# Interface edits in a minibinder against a *Cellulosimicrobium* immunity protein

The target is a contact-dependent growth inhibition system immunity protein from *Cellulosimicrobium*.

Target sequence: MTFRPTLDQVLGSTLHQDWREDFPSADAAVRSYVVEMTDEEKRDAAHEIDALLRECPAEVDFDLLVEHGYGACLYSWDVGMPLREWFDGALRTIFQT

Starting binder sequence: SEAEISARREGGVYIITVRTDEYVFRVRLRAPSDVEIKRVYAFFFPDYLRIVVLYRRGGETRFMRIDVPYSKSGETVEKNFEELQ

Backbone model:
């Protein structure tokens, strides 16, 4: 199992129970944290997304894993798609900027 | 960086181990015989490790969480399935 310290820190810090009071979207919440990340930290977070997706096969409910793992108030309706798709697309792209 | 995770049943307990280059976490989880651990995930936060357990019981699959402070590395932490429900 791949160690994901950077991704875990970003998501655990930004998607707390009240994030919707401060940000218009989950993407905006994550971008606010990313502004202070180094290029190395961003690359690490992107690689850790790959590891998480690989280690959560299709029969495991990824949305529930995110909820239980991060304690995050983040659901598919917040991003308009299944969370696996958001992680593999929009979220990854945010770390690539 | 990589974490090795195992979960083995020994009688009435599961031994869950999460090992990294710097740390080892051991949890002895007392669990009824009808609880079957399917997968274990680790989430590393600044002050603690969160172990997320996917288990099957009575035809249902569910998640549970075990949070272990990093200060407990090298120690065995005792838990009861019933207390974590």
């Amino acid at each position: 199992m791949t160690f994901r310290p950077t991704l875990d820190q970003v998501l655990g810090s930004t998607l707390h129970q009240d994030w919707r009071e401060d940000f218009p979207s989950a993407d905006a919440a994550v971008r606010s944290y990313v502004v202070e990340m180094t290029d190395e930290e961003k690359r690490d977070a992107a690689h850790e997304i790959d590891a998480l997706l690989r280690e959560c096969p299709a029969e495991v409910d990824f949305d529930l894993l995110v909820e239980h793992g991060y304690g995050a108030c983040l659901y598919s309706w917040d991003v308009g798609m299944p969370l696996r798709e958001w992680f593999d697309g929009a979220l990854r792209t945010i770390f690539q900027t | 960086s990589e974490a090795e995770i195992s979960a083995r049943r020994e009688g009435g307990v599961y031994i869950i181990t999460v090992r990294t280059d710097e740390y080892v976490f051991r949890v002895r989880l007392r669990a009824p015989s009808d609880v079957e651990i399917k997968r274990v995930y680790a989430f590393f936060f600044p002050d603690y490790l969160r172990i997320v357990v996917l288990y099957r019981r009575g035809g249902e699959t569910r998640f549970m969480r075990i949070d272990v402070p990093y200060s407990k590395s090298g120690e065995t932490v005792e838990k009861n399935f019933e207390e974590l429900q």

All structures and binding effects described here are computed predictions, and none has been measured.

## 1. Ala3→Val

In this model, Ala3→Val appears to leave the binder better at binding the target. This N-terminal loop residue keeps its backbone hydrogen bond with target Met1, and valine adds packing against target Met1 and Phe3. The branched side chain probably covers nonpolar surface that alanine's methyl group cannot. This design becomes the parent.

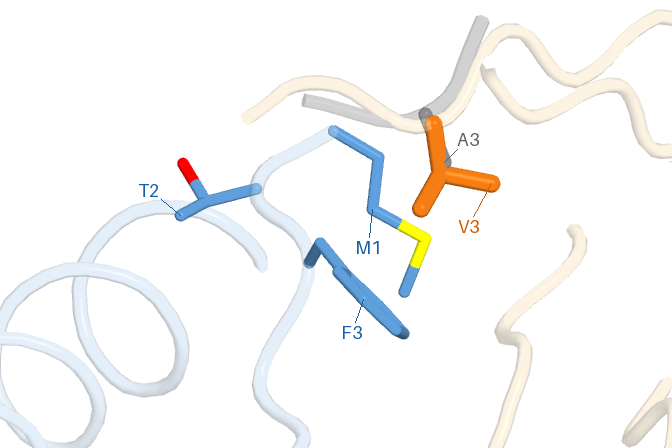
Ala3→Val beside target Met1, Thr2 and Phe3, with the old side chain in gray, the new one in orange and target residues in blue. Only one of the repeated predictions is pictured each time, with dashes for its possible hydrogen bonds; the discussion ignores those that don't recur across predictions.

## 2. Ala42→Thr, Phe43→Leu, Arg50→Gln

Swap in Ala42→Thr, Phe43→Leu and Arg50→Gln, and predicted binding ends up much weaker. In the parent's strand 4, Ala42 contacts target Met1 and Arg4, while Phe43 lies against target Leu65, Gly69 and Tyr70. Binder Arg50, in strand 5, hydrogen-bonds to the backbone of target Gly69. The variant has no reliable bound structure. Losing the ring or the long hydrogen-bond donor could explain this, but the edits cannot be separated. The parent stays.

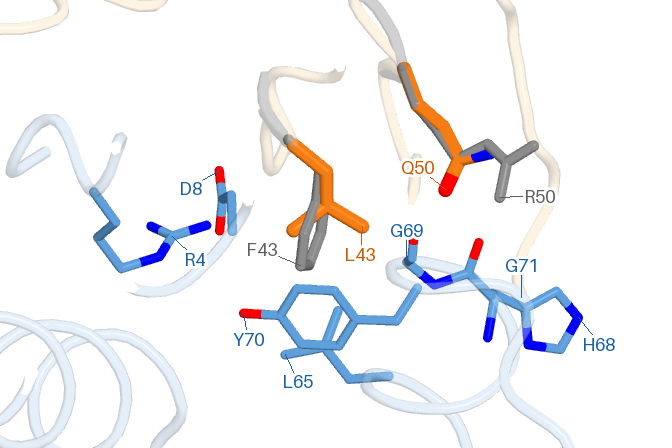
Phe43→Leu and Arg50→Gln, superimposed on the parent's pose, near target Leu65, Gly69 and Tyr70.

## 3. Arg39→Lys, Tyr48→Met, Arg57→Val

The variant carrying Arg39→Lys, Tyr48→Met and Arg57→Val loses predicted affinity. Binder Arg39, in strand 4, forms a salt bridge with target Glu59 and rests on target Pro57 and Val60, whereas lysine only grazes target Glu55. Binder Ser1 also stops packing against target Phe3. Positions 48 and 57, in strand 5, make no consistent target contact before or after, so their contribution is unclear. The parent is retained.

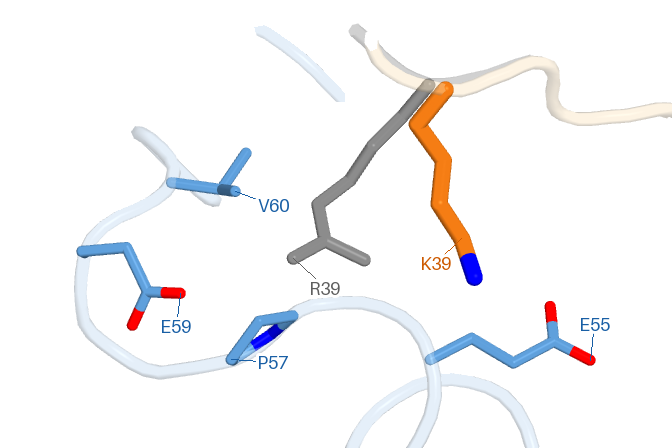
Arg39→Lys with target Glu55, Pro57, Glu59 and Val60.

## 4. Val3→Gln, Phe43→Asp, Leu54→Val

With Val3→Gln, Phe43→Asp and Leu54→Val, binding is predicted to deteriorate sharply. The parent's Val3 covers target Met1 and Phe3, and its Leu54, in strand 5, meets target Val60. Aspartate at 43 would put a charge where a ring lay against target Leu65 and Tyr70, a plausible but unisolated penalty. The variant cannot be placed with confidence and is dropped.

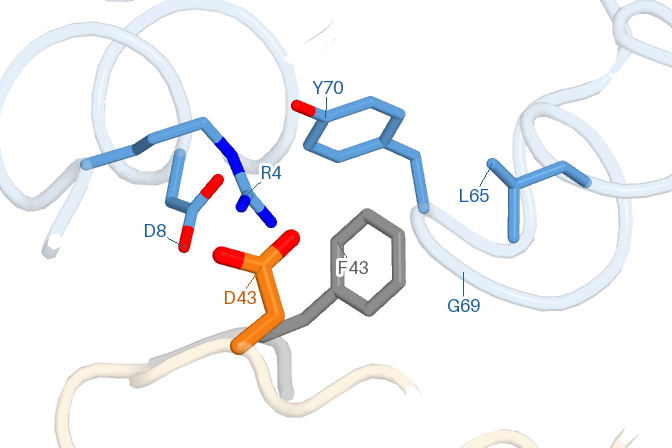
Phe43→Asp, overlaid on the parent's pose, near target Asp8, Leu65, Gly69 and Tyr70.

## 5. Tyr41→Lys, Phe44→Met, Leu54→Asp

As modelled, Tyr41→Lys, Phe44→Met and Leu54→Asp leave the binder far worse at binding. In the parent's strand 4, Tyr41 hydrogen-bonds to the backbone of target Glu55 and contacts target Leu65, while Phe44 leans on target Phe3. Binder Leu54 touches target Val60. Removing two rings and adding two charges probably disrupts this packing, though no dependable complex emerges to show how. The parent stays.

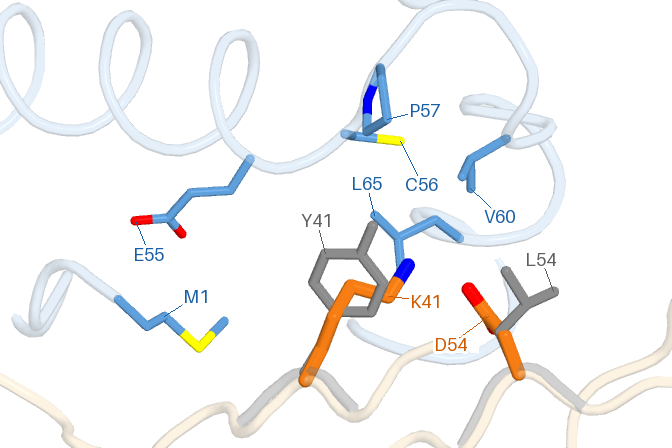
Tyr41→Lys and Leu54→Asp, overlaid on the parent's pose, near target Glu55, Val60 and Leu65.

## 6. Val3→Ala, Tyr41→Phe, Arg50→Ser

Introducing Val3→Ala, Tyr41→Phe and Arg50→Ser gives a much weaker predicted binder. Alanine offers less surface to target Met1 and Phe3, phenylalanine lacks a hydroxyl for the backbone of target Glu55, and serine is probably too short to reach target Gly69. Any of these losses could contribute. The variant's placement is uncertain, and it is not kept.

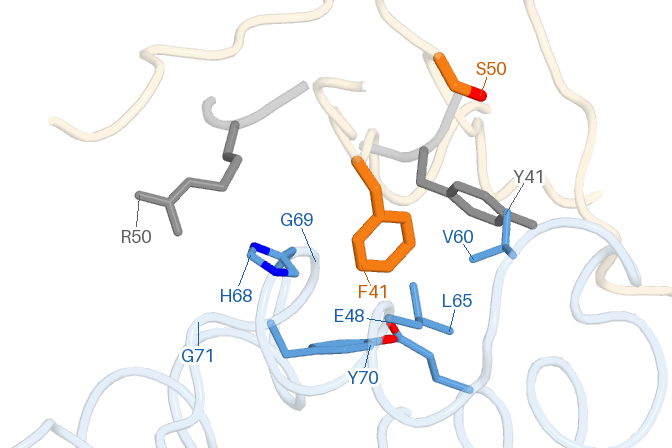
Tyr41→Phe and Arg50→Ser with target Leu65, His68, Gly69 and Tyr70.

## 7. Phe44→His

The Phe44→His variant roughly keeps its predicted affinity. Histidine preserves both the packing against target Phe3 and the backbone hydrogen bond to target Asp8. It adds packing against that aspartate, while binder Arg65 loses its contact with target His68. A more polar flat ring thus seems tolerated here, but it offers no advantage, and the parent keeps Phe44.

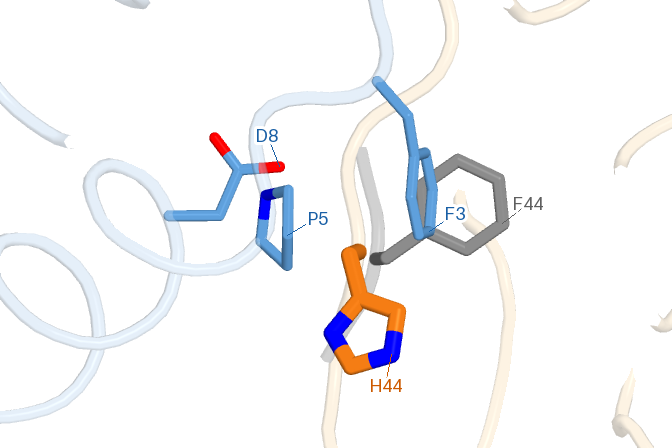
Phe44→His with target Phe3, Pro5 and Asp8.

## 8. Glu2→Phe, Ala42→Tyr, Arg50→Leu

For the Glu2→Phe, Ala42→Tyr and Arg50→Leu variant, computed binding deteriorates greatly. The parent's Glu2 only skims the target's N-terminus. Its Ala42 sits against target Met1 and Arg4, where tyrosine may be too bulky, and leucine cannot reproduce the hydrogen bond from binder Arg50 to target Gly69. Without a credible bound structure, both explanations remain tentative. The parent stays.

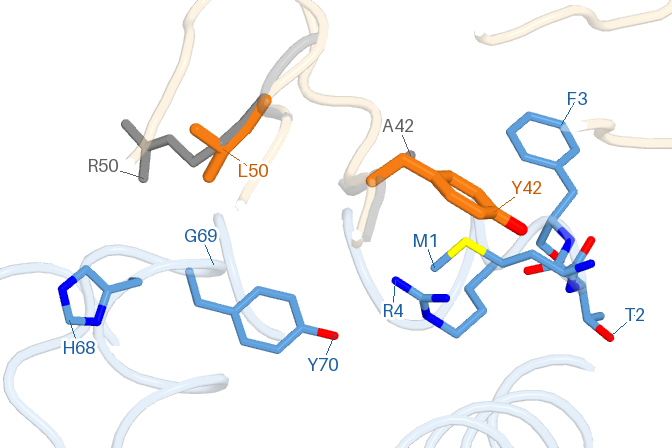
Arg50→Leu and Ala42→Tyr, superimposed on the parent's pose, near target Met1, Arg4 and Gly69.

## 9. Pro46→Glu, Leu54→Gln, Arg65→Ala

In this model, Pro46→Glu, Leu54→Gln and Arg65→Ala appear to improve binding. Loop position 46 still only brushes target Gln9, and Gln54 retains leucine's packing against target Val60. In strand 6, Ala65 gives up most of arginine's contact with target His68. Nearby, binder Phe63 gains target Val60, while binder Ser1 loses its packing against target Phe3. These shifts do not clearly explain the gain. All three edits enter the new parent.

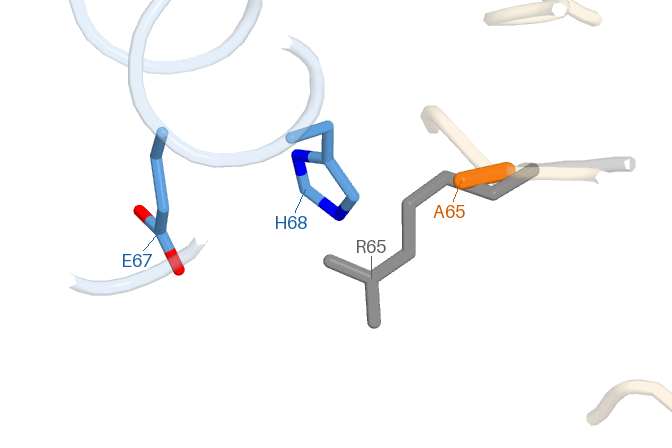
Arg65→Ala with target Glu67 and His68.

## 10. Gln54→Asn, Phe63→Leu, Ala65→Val

Swap in Gln54→Asn, Phe63→Leu and Ala65→Val, and modelled binding ends up much weaker. The parent's Phe63 spans target Val60, Leu64, Leu65 and His68, but leucine reaches only Leu64 and His68. The shorter Asn54 also withdraws from target Val60. Binder Val65 now presses on target His68, and the hydrogen bond from binder Arg50 moves from target Gly69 to His68. Reduced coverage of this target helix is a likely cause. The parent stays.

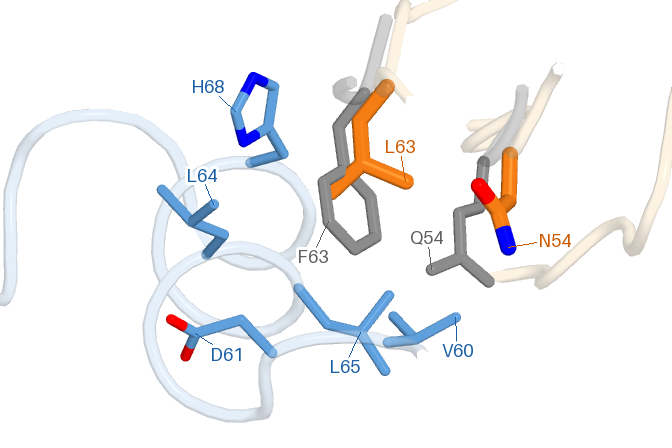
Phe63→Leu and Gln54→Asn with target Val60, Leu64, Leu65 and His68.

## 11. Glu2→Gln, Arg39→Glu, Phe63→Tyr

The design with Glu2→Gln, Arg39→Glu and Phe63→Tyr loses computed affinity. Position 2 remains peripheral. Charge reversal at 39 removes the salt bridge and all steady contact there, plausibly through repulsion by target Glu55 and Glu59. Binder Tyr63 keeps target Leu64 and His68 but loses Val60 and Leu65, and binder Gln54 also leaves Val60. None of these edits is kept.

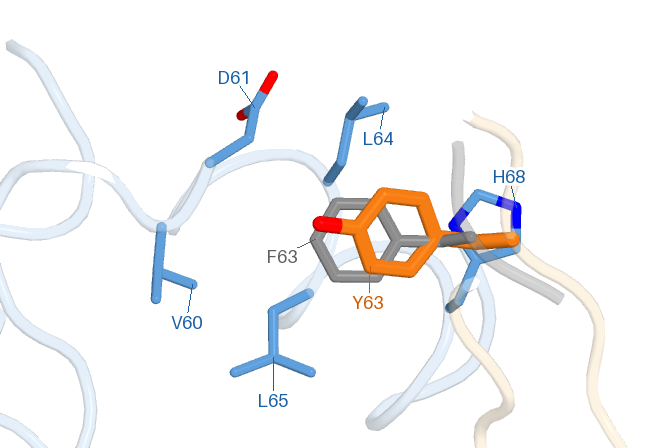
Phe63→Tyr with target Val60, Leu64, Leu65 and His68.

## 12. Val3→Ala, Glu46→Pro

With the reversions Val3→Ala and Glu46→Pro, binding is expected to deteriorate sharply. Alanine keeps its backbone hydrogen bond but loses the packing against target Met1 and Phe3, mirroring design 1. Proline trades a glancing contact with target Gln9 for one with target Ser13. Binder Gln54 leaves target Val60, and new contacts from binder Ser1 and Arg50 apparently do not compensate. The parent stays.

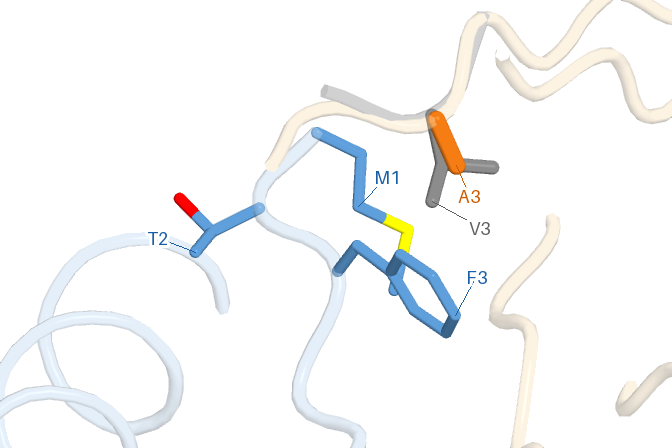
Val3→Ala with target Met1, Thr2 and Phe3.

## 13. Glu2→Val, Glu46→Asp

As modelled, Glu2→Val and Glu46→Asp leave the binder far worse at binding. Both glutamates make only marginal contact in the parent, and Asp46 gains a salt bridge with target Arg4. However, binder Ser1 and Val3, on either side of the still peripheral Val2, lose their backbone hydrogen bonds with target Phe3 and Met1. Unpairing the two N-termini may outweigh the new salt bridge. The parent is retained.

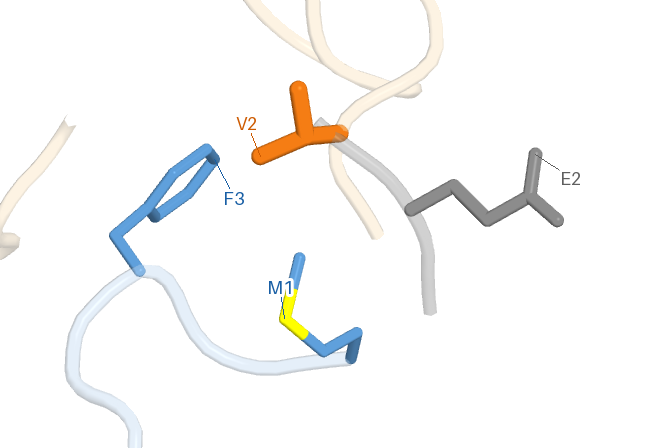
Glu2→Val with target Met1 and Phe3.

## 14. Arg39→Lys, Tyr48→Met

Introducing Arg39→Lys and Tyr48→Met gives a stronger predicted binder. Lysine exchanges arginine's packing and its salt bridge with target Glu59 for a hydrogen bond to the backbone of target Glu55. Position 48 still has no steady contact. Binder Tyr41 gains packing against target Glu55, and binder Gln54 and Phe63 shift from target Val60 to Asp61, the glutamine forming a hydrogen bond.

Design 3 contains the same edits, so its different outcome may reflect Arg57→Val or the earlier parent. Both edits are carried forward.

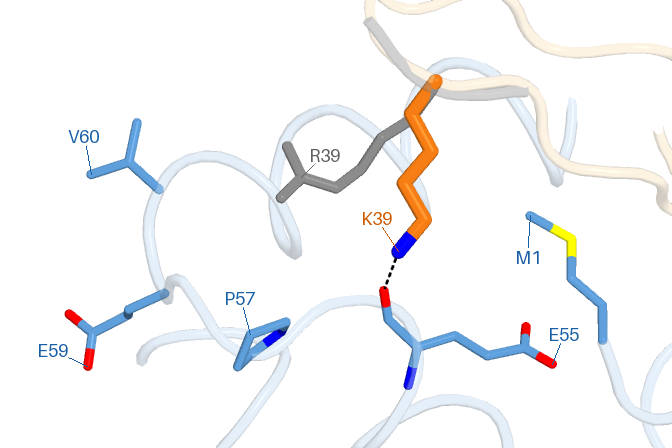
Arg39→Lys with target Met1, Glu55, Pro57, Glu59 and Val60.

## 15. Glu46→Pro

The Glu46→Pro variant loses a great deal of predicted affinity. Proline contacts target Gln9 more closely than glutamate does, and binder Ala42 gains target Met1, although binder Tyr41 loses packing against target Glu55. The contacts hardly explain so large an effect, and proline may instead constrain the loop unfavorably. This single edit suggests that Glu46 contributes to the gain in design 9, and the parent keeps it.

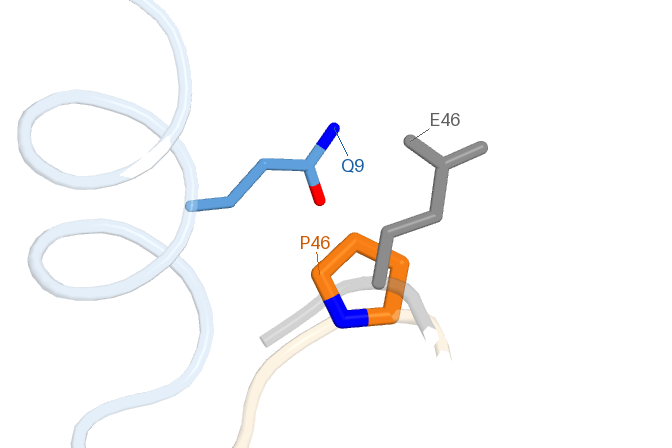
Glu46→Pro with target Gln9.

## 16. Ala65→Arg

For the Ala65→Arg variant, modelled binding deteriorates. Alanine lightly touches target His68, and arginine merely skirts target Glu67, His68 and Gly71. A long, flexible, charged side chain may be costly to accommodate when it makes no firm interaction. The parent keeps Ala65.

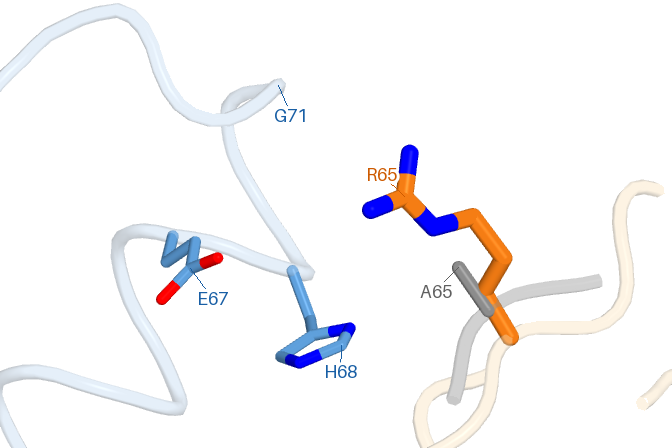
Ala65→Arg with target Glu67, His68 and Gly71.

## 17. Phe43→Ala, Phe45→Val, Phe63→Tyr

In this model, Phe43→Ala, Phe45→Val and Phe63→Tyr appear to make binding far worse. The parent's Phe43 and Phe45, both in strand 4, together cover target Asp8, Gly12, Leu65, Gly69 and Tyr70. Its Phe63 lies along the target helix from Asp61 to His68. Removing two rings and adding a hydroxyl to the third probably undermines this packing, and no reliable complex is obtained. The parent stays.

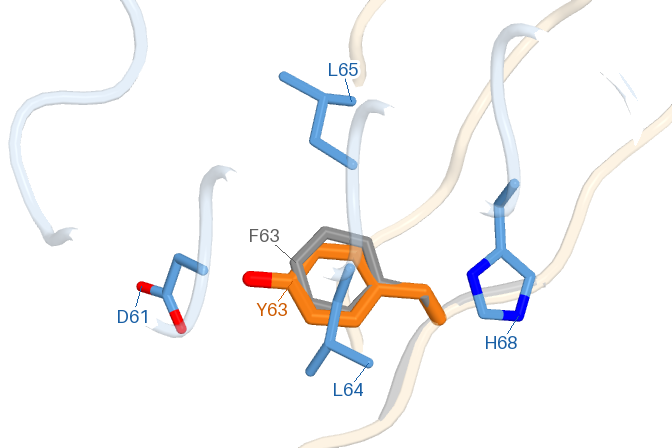
Phe63→Tyr, overlaid on the parent's pose, near target Asp61, Leu64, Leu65 and His68.

## 18. Glu2→Lys, Val3→Ala

Swap in Glu2→Lys and Val3→Ala, and predicted binding ends up weaker. In the current parent, both residues hydrogen-bond to the backbone of target Met1. Both bonds disappear, as does valine's packing against Met1. Binder Ala3 still rests on target Phe3, which Lys2 only grazes. A looser hold on the target's N-terminus is the likely cause. Neither edit is kept.

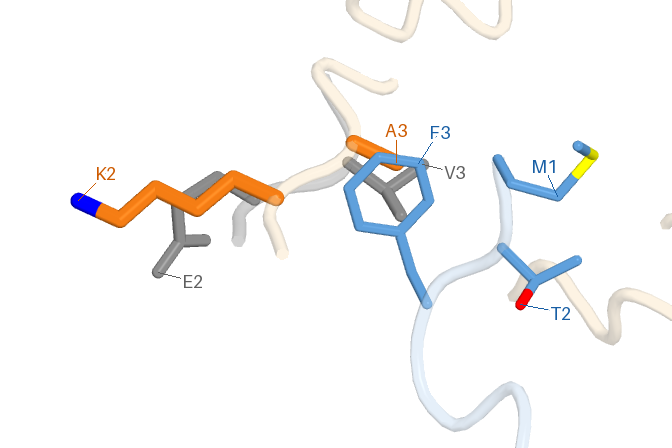
Val3→Ala and Glu2→Lys with target Met1, Thr2 and Phe3.

## 19. Glu46→Lys, Phe63→Leu

The Glu46→Lys and Phe63→Leu variant suffers a large loss of computed affinity. Lys46 gains a backbone hydrogen bond to target Gln9. Leu63 retains packing against target Leu64, Leu65 and His68, but loses target Asp61 and the backbone hydrogen bond to His68. Binder Gln54 also loses its bond to Asp61, and binder Tyr41 its packing against target Glu55. The smaller side chain at 63 may again be responsible, although charge reversal at 46 cannot be excluded. The parent stays.

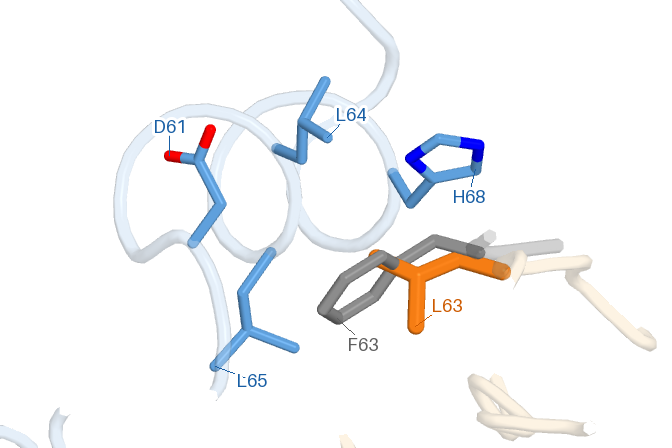
Phe63→Leu with target Asp61, Leu64, Leu65 and His68.

## Final design and target preferences

Design 14 is the best overall and is predicted to bind far better than the starting binder, with a confidently modelled interface. It carries Ala3→Val, Arg39→Lys, Pro46→Glu, Tyr48→Met, Leu54→Gln and Arg65→Ala.

Final binder sequence: SEVEISARREGGVYIITVRTDEYVFRVRLRAPSDVEIKKVYAFFFEDMLRIVVQYRRGGETRFMAIDVPYSKSGETVEKNFEELQ

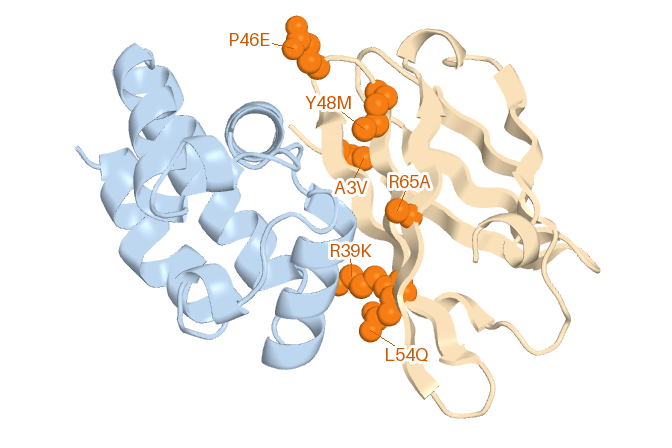
The final complex, with the target in pale blue, the binder in pale orange and side chains that differ from the start as orange spheres.

The predictions favor a binder whose N-terminus pairs with the target's through backbone hydrogen bonds, with valine at position 3 covering target Met1 and Phe3. They also favor an aromatic sheet face: Tyr41 against target Glu55 and Leu65, Phe43 and Phe45 against target Asp8 and Tyr70, and Phe63 along the target helix from Asp61 to His68. Position 44 accepts phenylalanine or histidine. Around these rings, the preferred design places hydrogen-bond donors, with Lys39 and Arg50 reaching the target backbone at Glu55 and Gly69, and Gln54 reaching target Asp61.

Single edits argue against alanine at binder position 3, proline at 46 and arginine at 65, where valine, glutamate and alanine, respectively, fare better. Combined edits caution, less decisively, against shrinking or charging the rings at 41, 43 and 45, enlarging Ala42, shortening Arg50, placing an acid at 39, or using leucine or tyrosine at 63. An added salt bridge or hydrogen bond does not ensure better predicted binding, particularly when the N-terminal pairing or aromatic packing loosens at the same time.